Student: What kind of surface does this nanobody cover on its target, a PKD domain-containing protein from Dinghuibacter?

Tutor: Mostly the face of several strands, with loops at the edges. Exposed aromatic and aliphatic side chains lie among polar and charged ones.

Student: Here is the target: MKKLYLAGLVGASILLFYCQKSAPLAYQPPVVTVTSFSSMLSGRATVHPGTSLSFYLWSQVSGPRRAMIDHPSQAATSVSGLVPGTYVFELFATDNKGATGSAYDTLQVTAL

And here is the starting nanobody: EVQLVESGGGLVQAGGSLRLSCVASGIILRISIMAWYRQPPGNERDWVATIFEDFTYYADSVKGRFTVSRDNAKNTLYLQMNSLEPEDTATYYCWDARRNIWGQGTLVTVSS

In silico complex, binder last:
Amino acid sequence: MKKLYLAGLVGASILLFYCQKSAPLAYQPPVVTVTSFSSMLSGRATVHPGTSLSFYLWSQVSGPRRAMIDHPSQAATSVSGLVPGTYVFELFATDNKGATGSAYDTLQVTAL
Amino acid sequence: EVQLVESGGGLVQAGGSLRLSCVASGIILRISIMAWYRQPPGNERDWVATIFEDFTYYADSVKGRFTVSRDNAKNTLYLQMNSLEPEDTATYYCWDARRNIWGQGTLVTVSS
Repeated sequence: MKKLYLAGLVGASILLFYCQKSAPLAYQPPVVTVTSFSSMLSGRATVHPGTSLSFYLWSQVSGPRRAMIDHPSQAATSVSGLVPGTYVFELFATDNKGATGSAYDTLQVTAL
Repeated sequence: EVQLVESGGGLVQAGGSLRLSCVASGIILRISIMAWYRQPPGNERDWVATIFEDFTYYADSVKGRFTVSRDNAKNTLYLQMNSLEPEDTATYYCWDARRNIWGQGTLVTVSS
């Protein structure tokens, strides 16, 4: 009496299962990255293949006063009205399917 | 509680015009990121237009034909749709992007 038939069958079934085609890539919302230099904010959004970016939006999360974001709908924008202190800005992005992503930039303003 | 209520949908001939309304309660539209999306029968939702403050953005398929606007006194969002085509047939939704709140939708049918 041998148990080899059961072990061999289980092994073959596992191999056949692993040879099946992989599932399609899972949907990813926009992945946002940001940076800043001087009084310029810059960012980008990477969207899921087959989707397109709907828009960017910069907004101020915190800071010693309300700054002026000169072109809040552009990936790169100047900022004015800054005083010394720490500012936090958000770049918000959406795709054409209604998914959203955001990232935060910390801007240190020093006295000159 | 935040509510978004769309209205103004209906049957219209190709080449015609229609204005949709979205009445908001529990939020201030002037400072909100608001969008219109549409869902054609049997298809996924697609972005149409976005308004934030004084900035407006449009999908390529509707540029020059559709206009998003806001009446701050009535806290109402509008979508003016001109030169309608049968492919514009869909349920139209307004959306509060930050709160991820959708209205119930209003059906637009464009006959040839």

Where do they meet?

Tutor: Numbering runs sequentially along each chain, without an antibody scheme. The binder's CDR1 and CDR2 cover target Phe55, Leu57 and their surroundings, CDR3 reaches Glu90 and Phe92, and the framework lies near Ser54 and Asn96. Every structure and effect on binding here comes from computation, with no experiment behind it. Each step is compared with the reference, the best design so far.

Student: Does R98S leave the predicted affinity intact?

Tutor: No, it drops sharply. Binder Arg98, in CDR3, forms a salt bridge with target Glu90. Serine has neither the charge nor the reach for that, which may be why no reliable binding arrangement emerges.

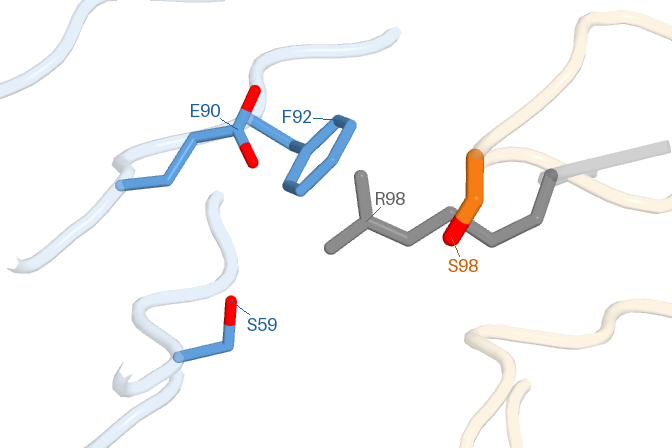
R98S near target Ser59, Glu90 and Phe92, with the old side chain gray, the new one orange and target residues blue. These views use one predicted model apiece and draw its polar contacts as dashes; some don't hold up in repeat predictions, and the text doesn't count them.

Student: Is Y57A predicted to bind better, worse or the same?

Tutor: Better, and it becomes the reference. Binder Tyr57, in CDR2, rests against target Ser73, while alanine makes no lasting contact. Binder Phe55, however, now meets target Leu57 and Ser73. Removing the ring may let that neighbour settle in.

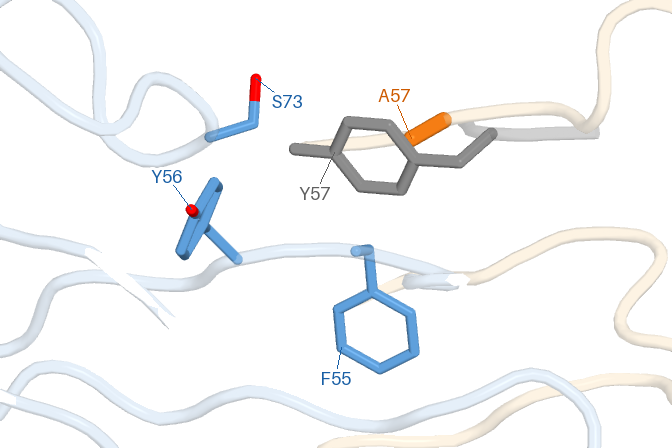
Y57A with target Phe55, Tyr56 and Ser73.

Student: Does F55H/W95P improve the modelled affinity?

Tutor: Yes, and both mutations carry forward. In CDR2, binder Phe55 touches target Leu57, Pro72 and Ser73; histidine keeps only Pro72. In CDR3, proline gives up tryptophan's contacts with target Thr94, Gly98 and Thr100. Binder Glu53 also loses a salt bridge to target Arg66.

The framework may compensate: Tyr37 and Arg45 engage target Lys97, and Trp47 makes a backbone hydrogen bond with target Asn96. Neither mutation can be credited alone.

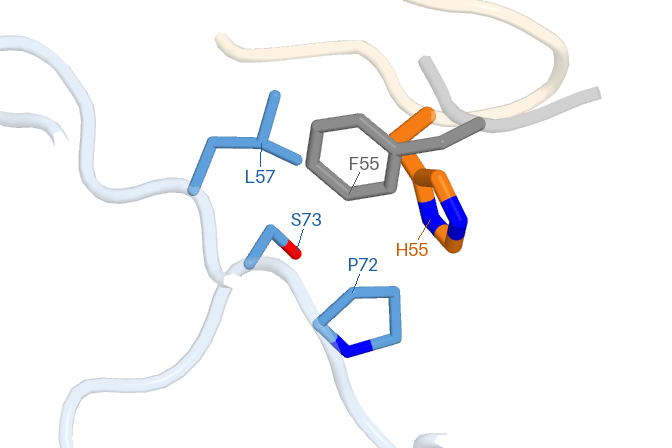
F55H with target Leu57, Pro72 and Ser73.

Student: How does I33Y/T50R alter the computed interaction?

Tutor: It is greatly diminished, with no dependable pose. Binder Ile33, in CDR1, nestles against target Phe55, Leu57 and Phe92, and Thr50, in CDR2, also touches that Phe55. Both replacements are larger, and one is charged, so either could disrupt this hydrophobic patch.

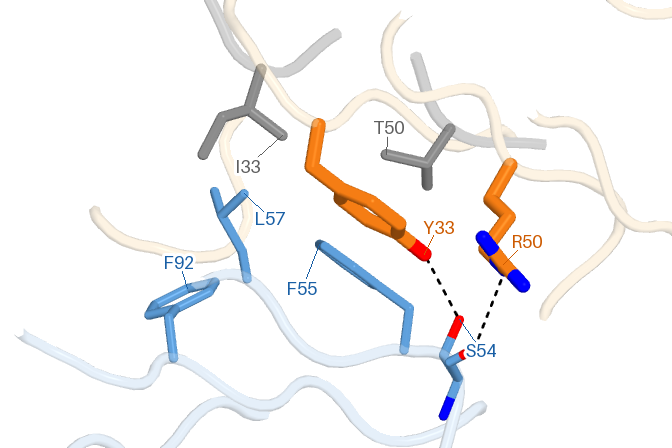
I33Y/T50R with target Ser54, Phe55, Leu57 and Phe92.

Student: In the model, does A57V tighten or loosen the complex?

Tutor: It loosens it. In the current reference, binder Ala57 touches target Phe55. Valine meets target Ser73 instead, and despite new contacts elsewhere, the framework's Tyr37 and Arg45 let go of target Lys97. Even modest extra bulk seems to change how the binder sits.

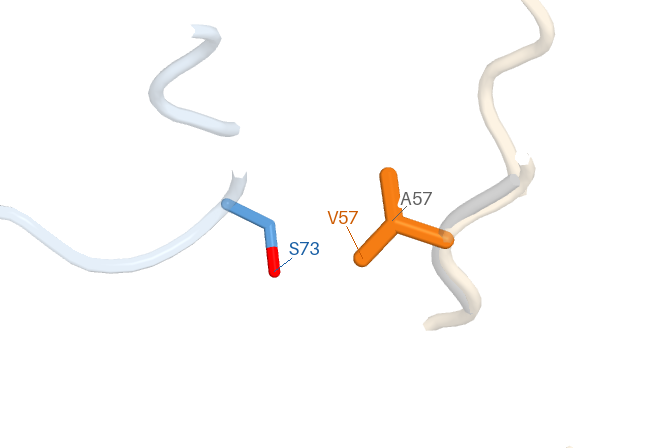
A57V beside target Ser73, with the old binder laid onto the new pose.

Student: Is the expected affinity preserved with H55L/A57F?

Tutor: No, it falls. Leucine keeps histidine's contact with target Pro72, and phenylalanine trades alanine's contact with target Phe55 for Leu57 and Ser73. The same framework contacts with target Lys97 disappear, as does binder Asp46's hydrogen bond to target Asn96. This fits a preference for a small residue 57, though the leucine may contribute.

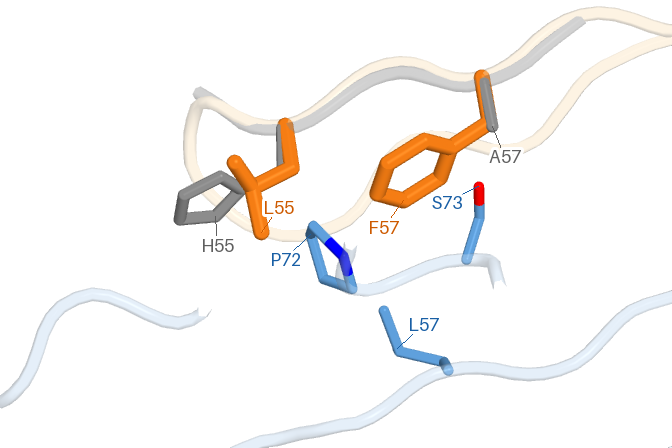
H55L/A57F with target Leu57, Pro72 and Ser73, the old binder laid onto the new pose.

Student: How does I33L compare with the reference in predicted binding?

Tutor: It is far worse. Of isoleucine's three partners, leucine keeps target Phe92 and loses Phe55 and Leu57. The pose shifts, and binder Tyr37 leaves target Asn96 and Lys97. The two side chains are isomers that branch at different points, so shape appears to matter beyond hydrophobicity.

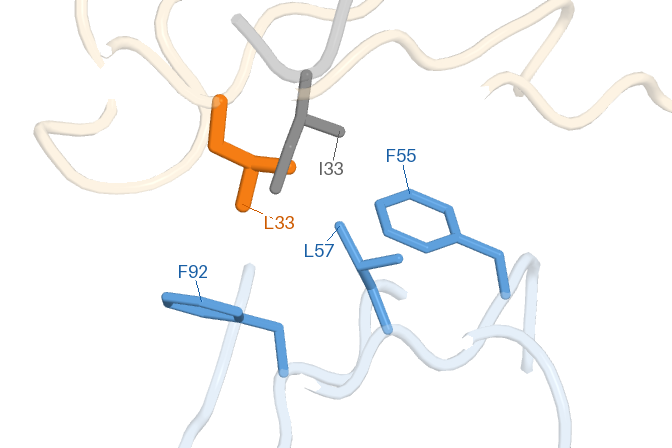
I33L with target Phe55, Leu57 and Phe92.

Student: Does T50D raise the computed affinity?

Tutor: No, it falls steeply, and the model cannot place the binder with confidence. Binder Thr50 lies against target Phe55. Aspartate removes a methyl group and puts a negative charge beside that ring, where shedding water is probably costly.

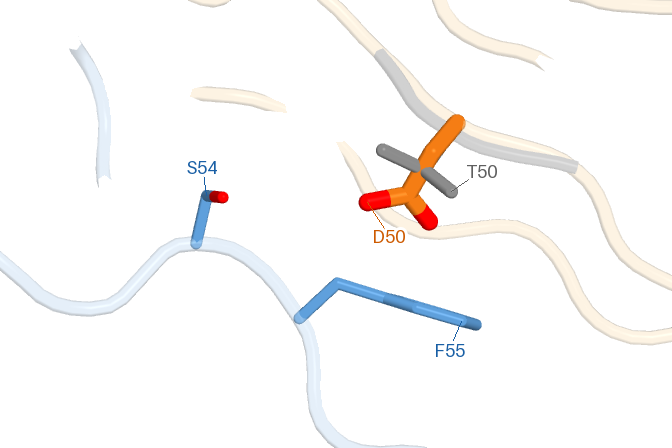
T50D near target Ser54 and Phe55, with the variant laid onto the earlier design's pose.

Student: What does I33A/R98K do to the modelled interaction?

Tutor: It weakens it severely, leaving no trustworthy pose. Alanine is probably too short to fill isoleucine's place among target Phe55, Leu57 and Phe92. Lysine keeps the charge of binder Arg98, which pairs with target Glu90 and leans on Phe92, but changes its shape. This step cannot separate the two effects.

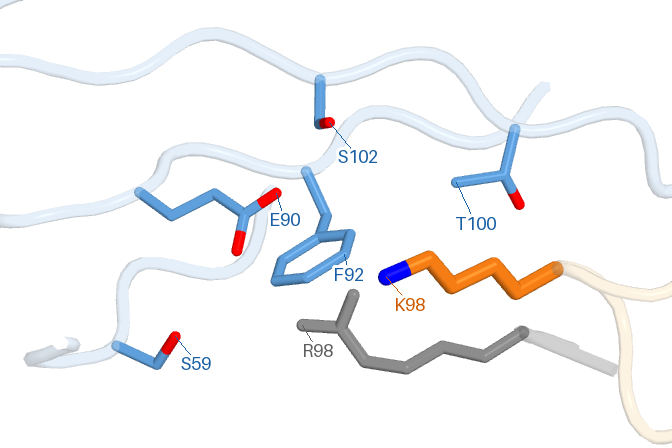
R98K with target Ser59, Glu90, Phe92, Thr100 and Ser102.

Student: Is the predicted complex tighter or looser with F52Y/H55L?

Tutor: Looser. At binder position 52, in CDR2, tyrosine touches target Leu57 as phenylalanine does. Leucine at 55 keeps target Pro72 and adds Leu57. Binder Glu53 regains its salt bridge with target Arg66, while Asp46 loses its hydrogen bond to target Asn96. These contacts do not clearly explain the decline.

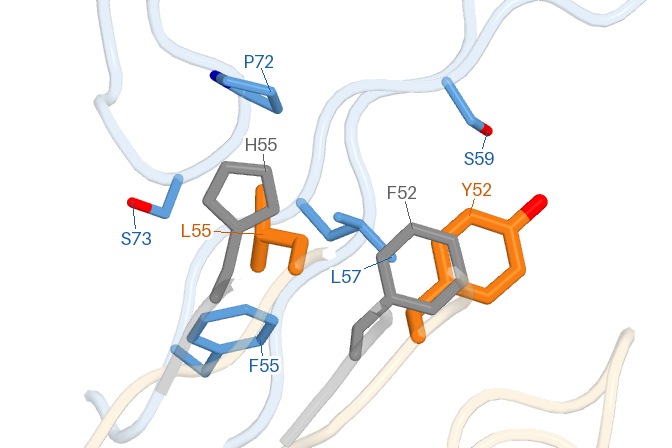
F52Y/H55L with target Phe55, Leu57, Ser59, Pro72 and Ser73.

Student: Does the predicted affinity hold with S32L?

Tutor: No, it drops a long way, and no convincing pose is found. Binder Ser32 has no steady contact with the target, so contacts offer no explanation. Perhaps leucine disturbs CDR1 and displaces neighbouring Ile33.

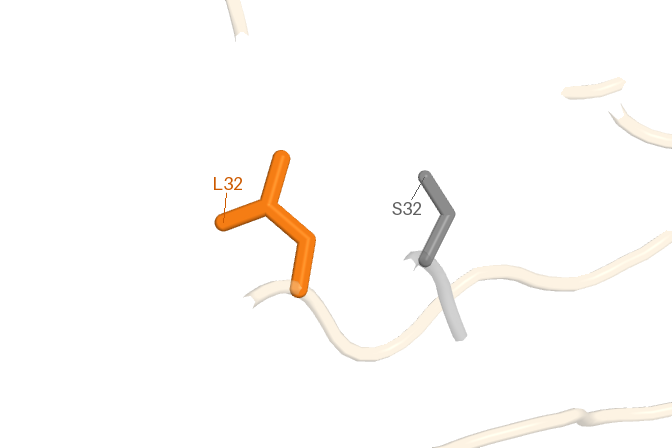
S32L, with no target residue close enough to be drawn.

Student: Is I33Q/F52Y better, worse or the same in the model?

Tutor: Much worse, with no reliable pose. Glutamine brings a polar amide to the patch of target Phe55, Leu57 and Phe92, and tyrosine adds a hydroxyl to the ring beside that Leu57. Binder Tyr52 allows a pose when paired with H55L, so glutamine is the likelier cause, though it is not isolated.

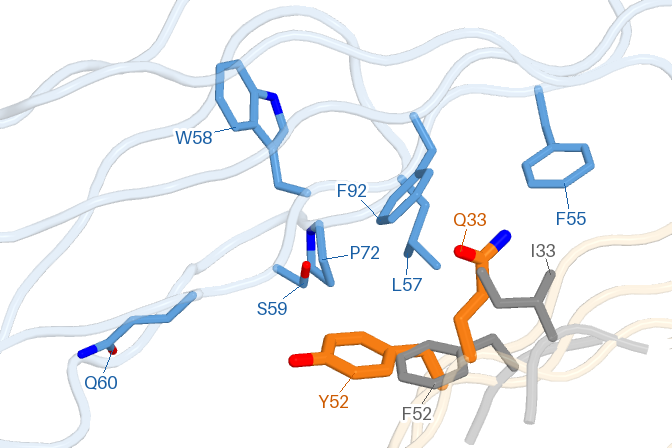
I33Q/F52Y with target Phe55, Leu57, Trp58, Ser59, Gln60, Pro72 and Phe92.

Student: Does R98K alone improve the expected affinity?

Tutor: No, it declines. Lysine retains both the salt bridge to target Glu90 and the contact with Phe92. Arginine's flat guanidinium group may pair better with the carboxylate and lie better against the ring. The milder loss here suggests that I33A adds to the damage in the earlier pair.

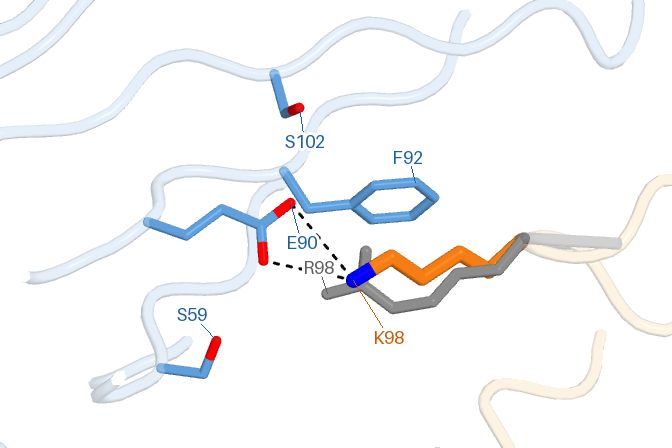
R98K with target Ser59, Glu90, Phe92 and Ser102.

Student: How does F52R change the predicted interaction?

Tutor: It is much diminished, and the binder's placement becomes uncertain. Binder Phe52 rests on target Leu57, and a long, flexible, charged side chain is probably a poor substitute for a ring against that nonpolar neighbour.

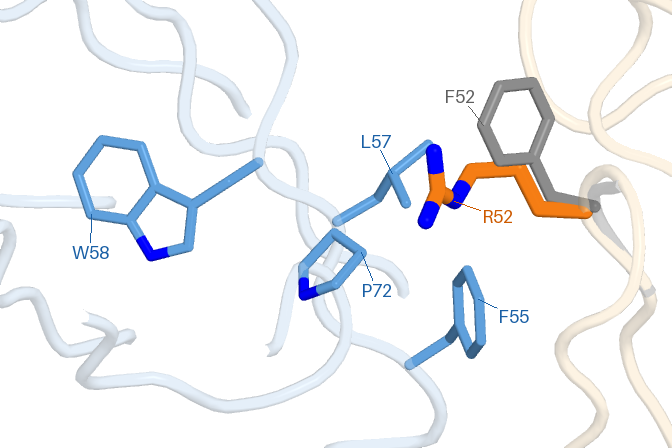
F52R near target Phe55, Leu57, Trp58 and Pro72, with the variant laid onto the earlier design's pose.

Student: Does I33Y by itself tighten or loosen the modelled complex?

Tutor: It loosens it greatly, again without a credible pose. Tyrosine probably cannot fit where isoleucine meets target Phe55, Leu57 and Phe92. It is enough to cause a large loss without T50R, whose own effect remains unknown.

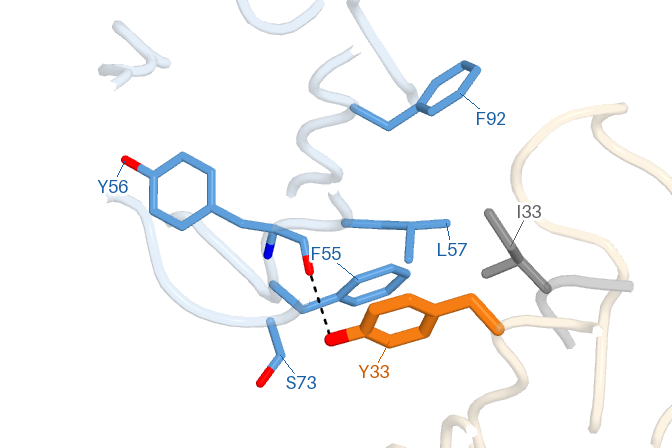
I33Y with target Phe55, Tyr56, Leu57, Ser73 and Phe92.

Student: Does R98I leave the computed affinity intact?

Tutor: No, it falls heavily, and no dependable pose remains. Isoleucine might suit target Phe92, but cannot replace arginine's salt bridge with Glu90. Together with serine and lysine, it suggests that this position needs a long, positive side chain.

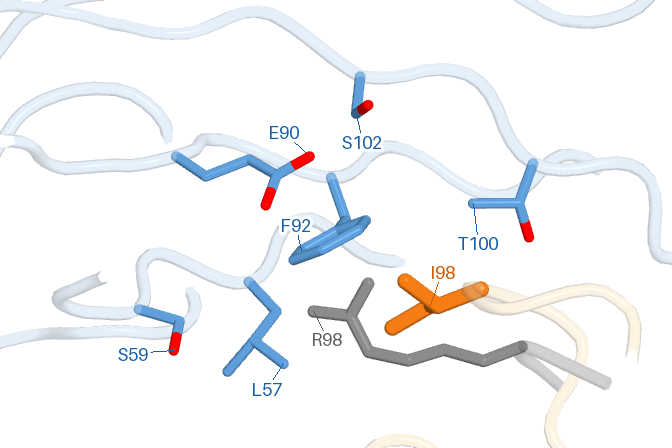
R98I with target Leu57, Ser59, Glu90, Phe92, Thr100 and Ser102.

Student: How does H55Y compare in predicted binding?

Tutor: It is worse. Binder His55 touches only target Pro72, whereas tyrosine adds Leu57 and Ser73, hydrogen bonding to the serine. Binder Tyr37 gains hydrogen bonds to target Ser54 and Thr94 but leaves Lys97 and Gly98, and binder Arg45 releases that lysine too. The larger ring may seat the binder less favorably despite its added contacts.

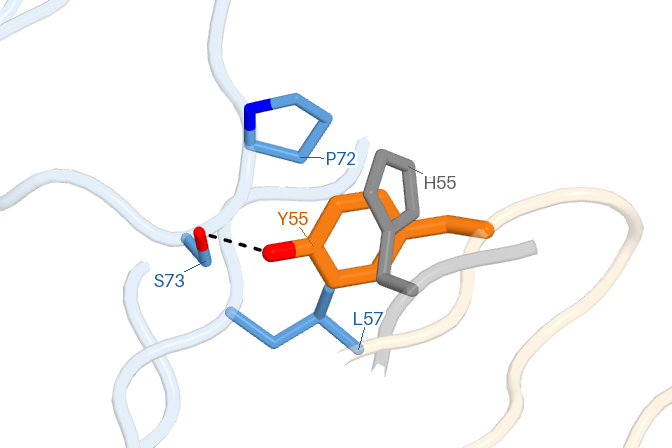
H55Y with target Leu57, Pro72 and Ser73.

Student: Does T50D/R98N improve the modelled affinity?

Tutor: No, it drops markedly, with no well-defined pose. Aspartate again puts charge beside target Phe55, while asparagine is too short and neutral to reproduce the salt bridge with target Glu90. T50D alone causes a large loss, so asparagine's share is unknown.

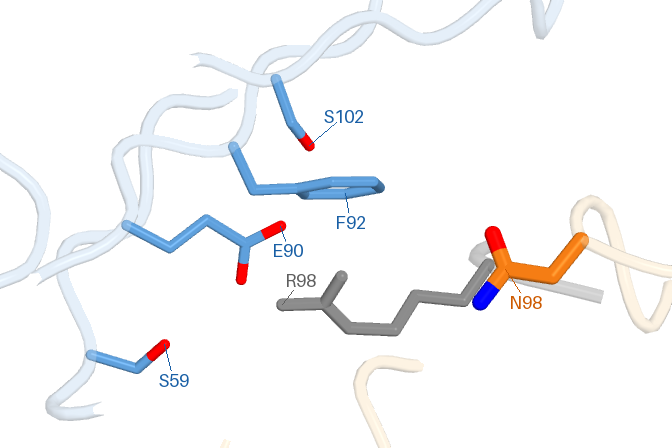
R98N near target Ser59, Glu90, Phe92 and Ser102, with the variant laid onto the earlier design's pose.

Student: What does F52H do to the computed interaction?

Tutor: It enhances it, and the variant becomes the reference. Histidine keeps phenylalanine's contact with target Leu57. Binder Tyr37 moves from target Asp95, Asn96 and Lys97 to a hydrogen bond with Ser54, and binder Trp47 meets target Phe55. A smaller ring may allow better seating, but similar framework contacts occur in variants that fare worse, so they do not settle the reason.

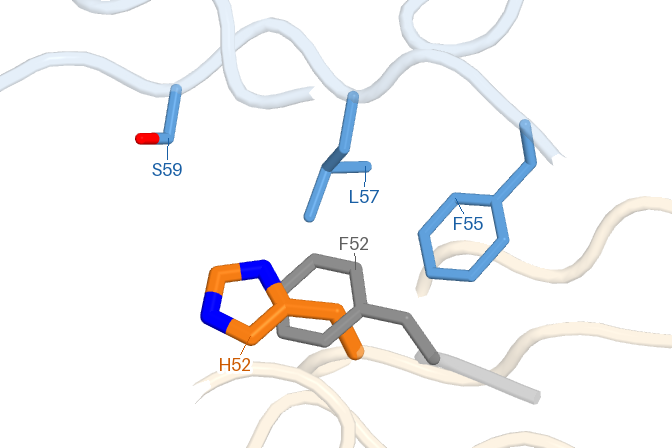
F52H with target Phe55, Leu57 and Ser59.

Student: Which design is best overall?

Tutor: This one, carrying F52H/F55H/Y57A/W95P. It has a confidently modelled interface and is predicted to bind far better than the starting nanobody: EVQLVESGGGLVQAGGSLRLSCVASGIILRISIMAWYRQPPGNERDWVATIHEDHTAYADSVKGRFTVSRDNAKNTLYLQMNSLEPEDTATYYCPDARRNIWGQGTLVTVSS

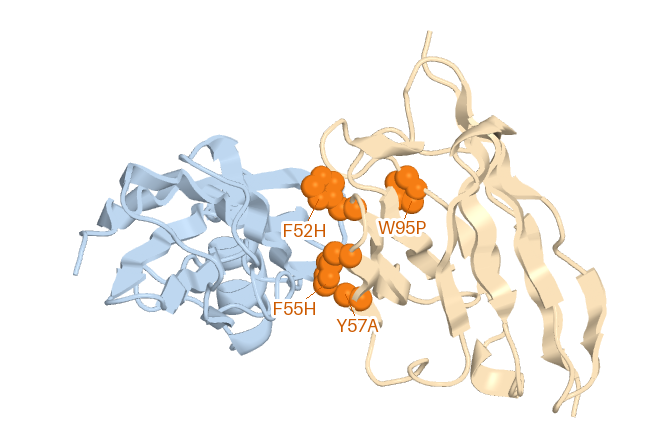
The whole final complex, with the target pale blue, the binder pale orange and side chains that differ from the start as orange spheres.

Student: What does this target want from a binder?

Tutor: The predictions favor a closely fitted hydrophobic centre with a salt bridge beside it. Binder position 33 suits isoleucine against target Phe55, Leu57 and Phe92, with even leucine faring badly. Position 98 suits arginine, which pairs with target Glu90 while resting on Phe92. Small, neutral Thr50 and binder Ala97 also cover target Phe55.

In CDR2 they favor compact side chains: histidine at 52 on target Leu57, histidine at 55 by target Pro72 and Ser73, and alanine at 57. Binder Pro95 is retained, but its own contribution is unknown.

Around the edge, binder Glu44 and Glu53 pair with target Lys97 and Arg66, Tyr37 and Trp47 meet target Ser54, and Asn100 bonds to target Gly98's backbone. None of these is mutated, so their importance is untested.

On the binder, the predictions argue against reshaping residue 33, losing the positive charge at 98, placing aspartate at 50 or arginine at 52, enlarging 55 or 57, and putting leucine at 32, even though the serine there makes no steady contact with the target.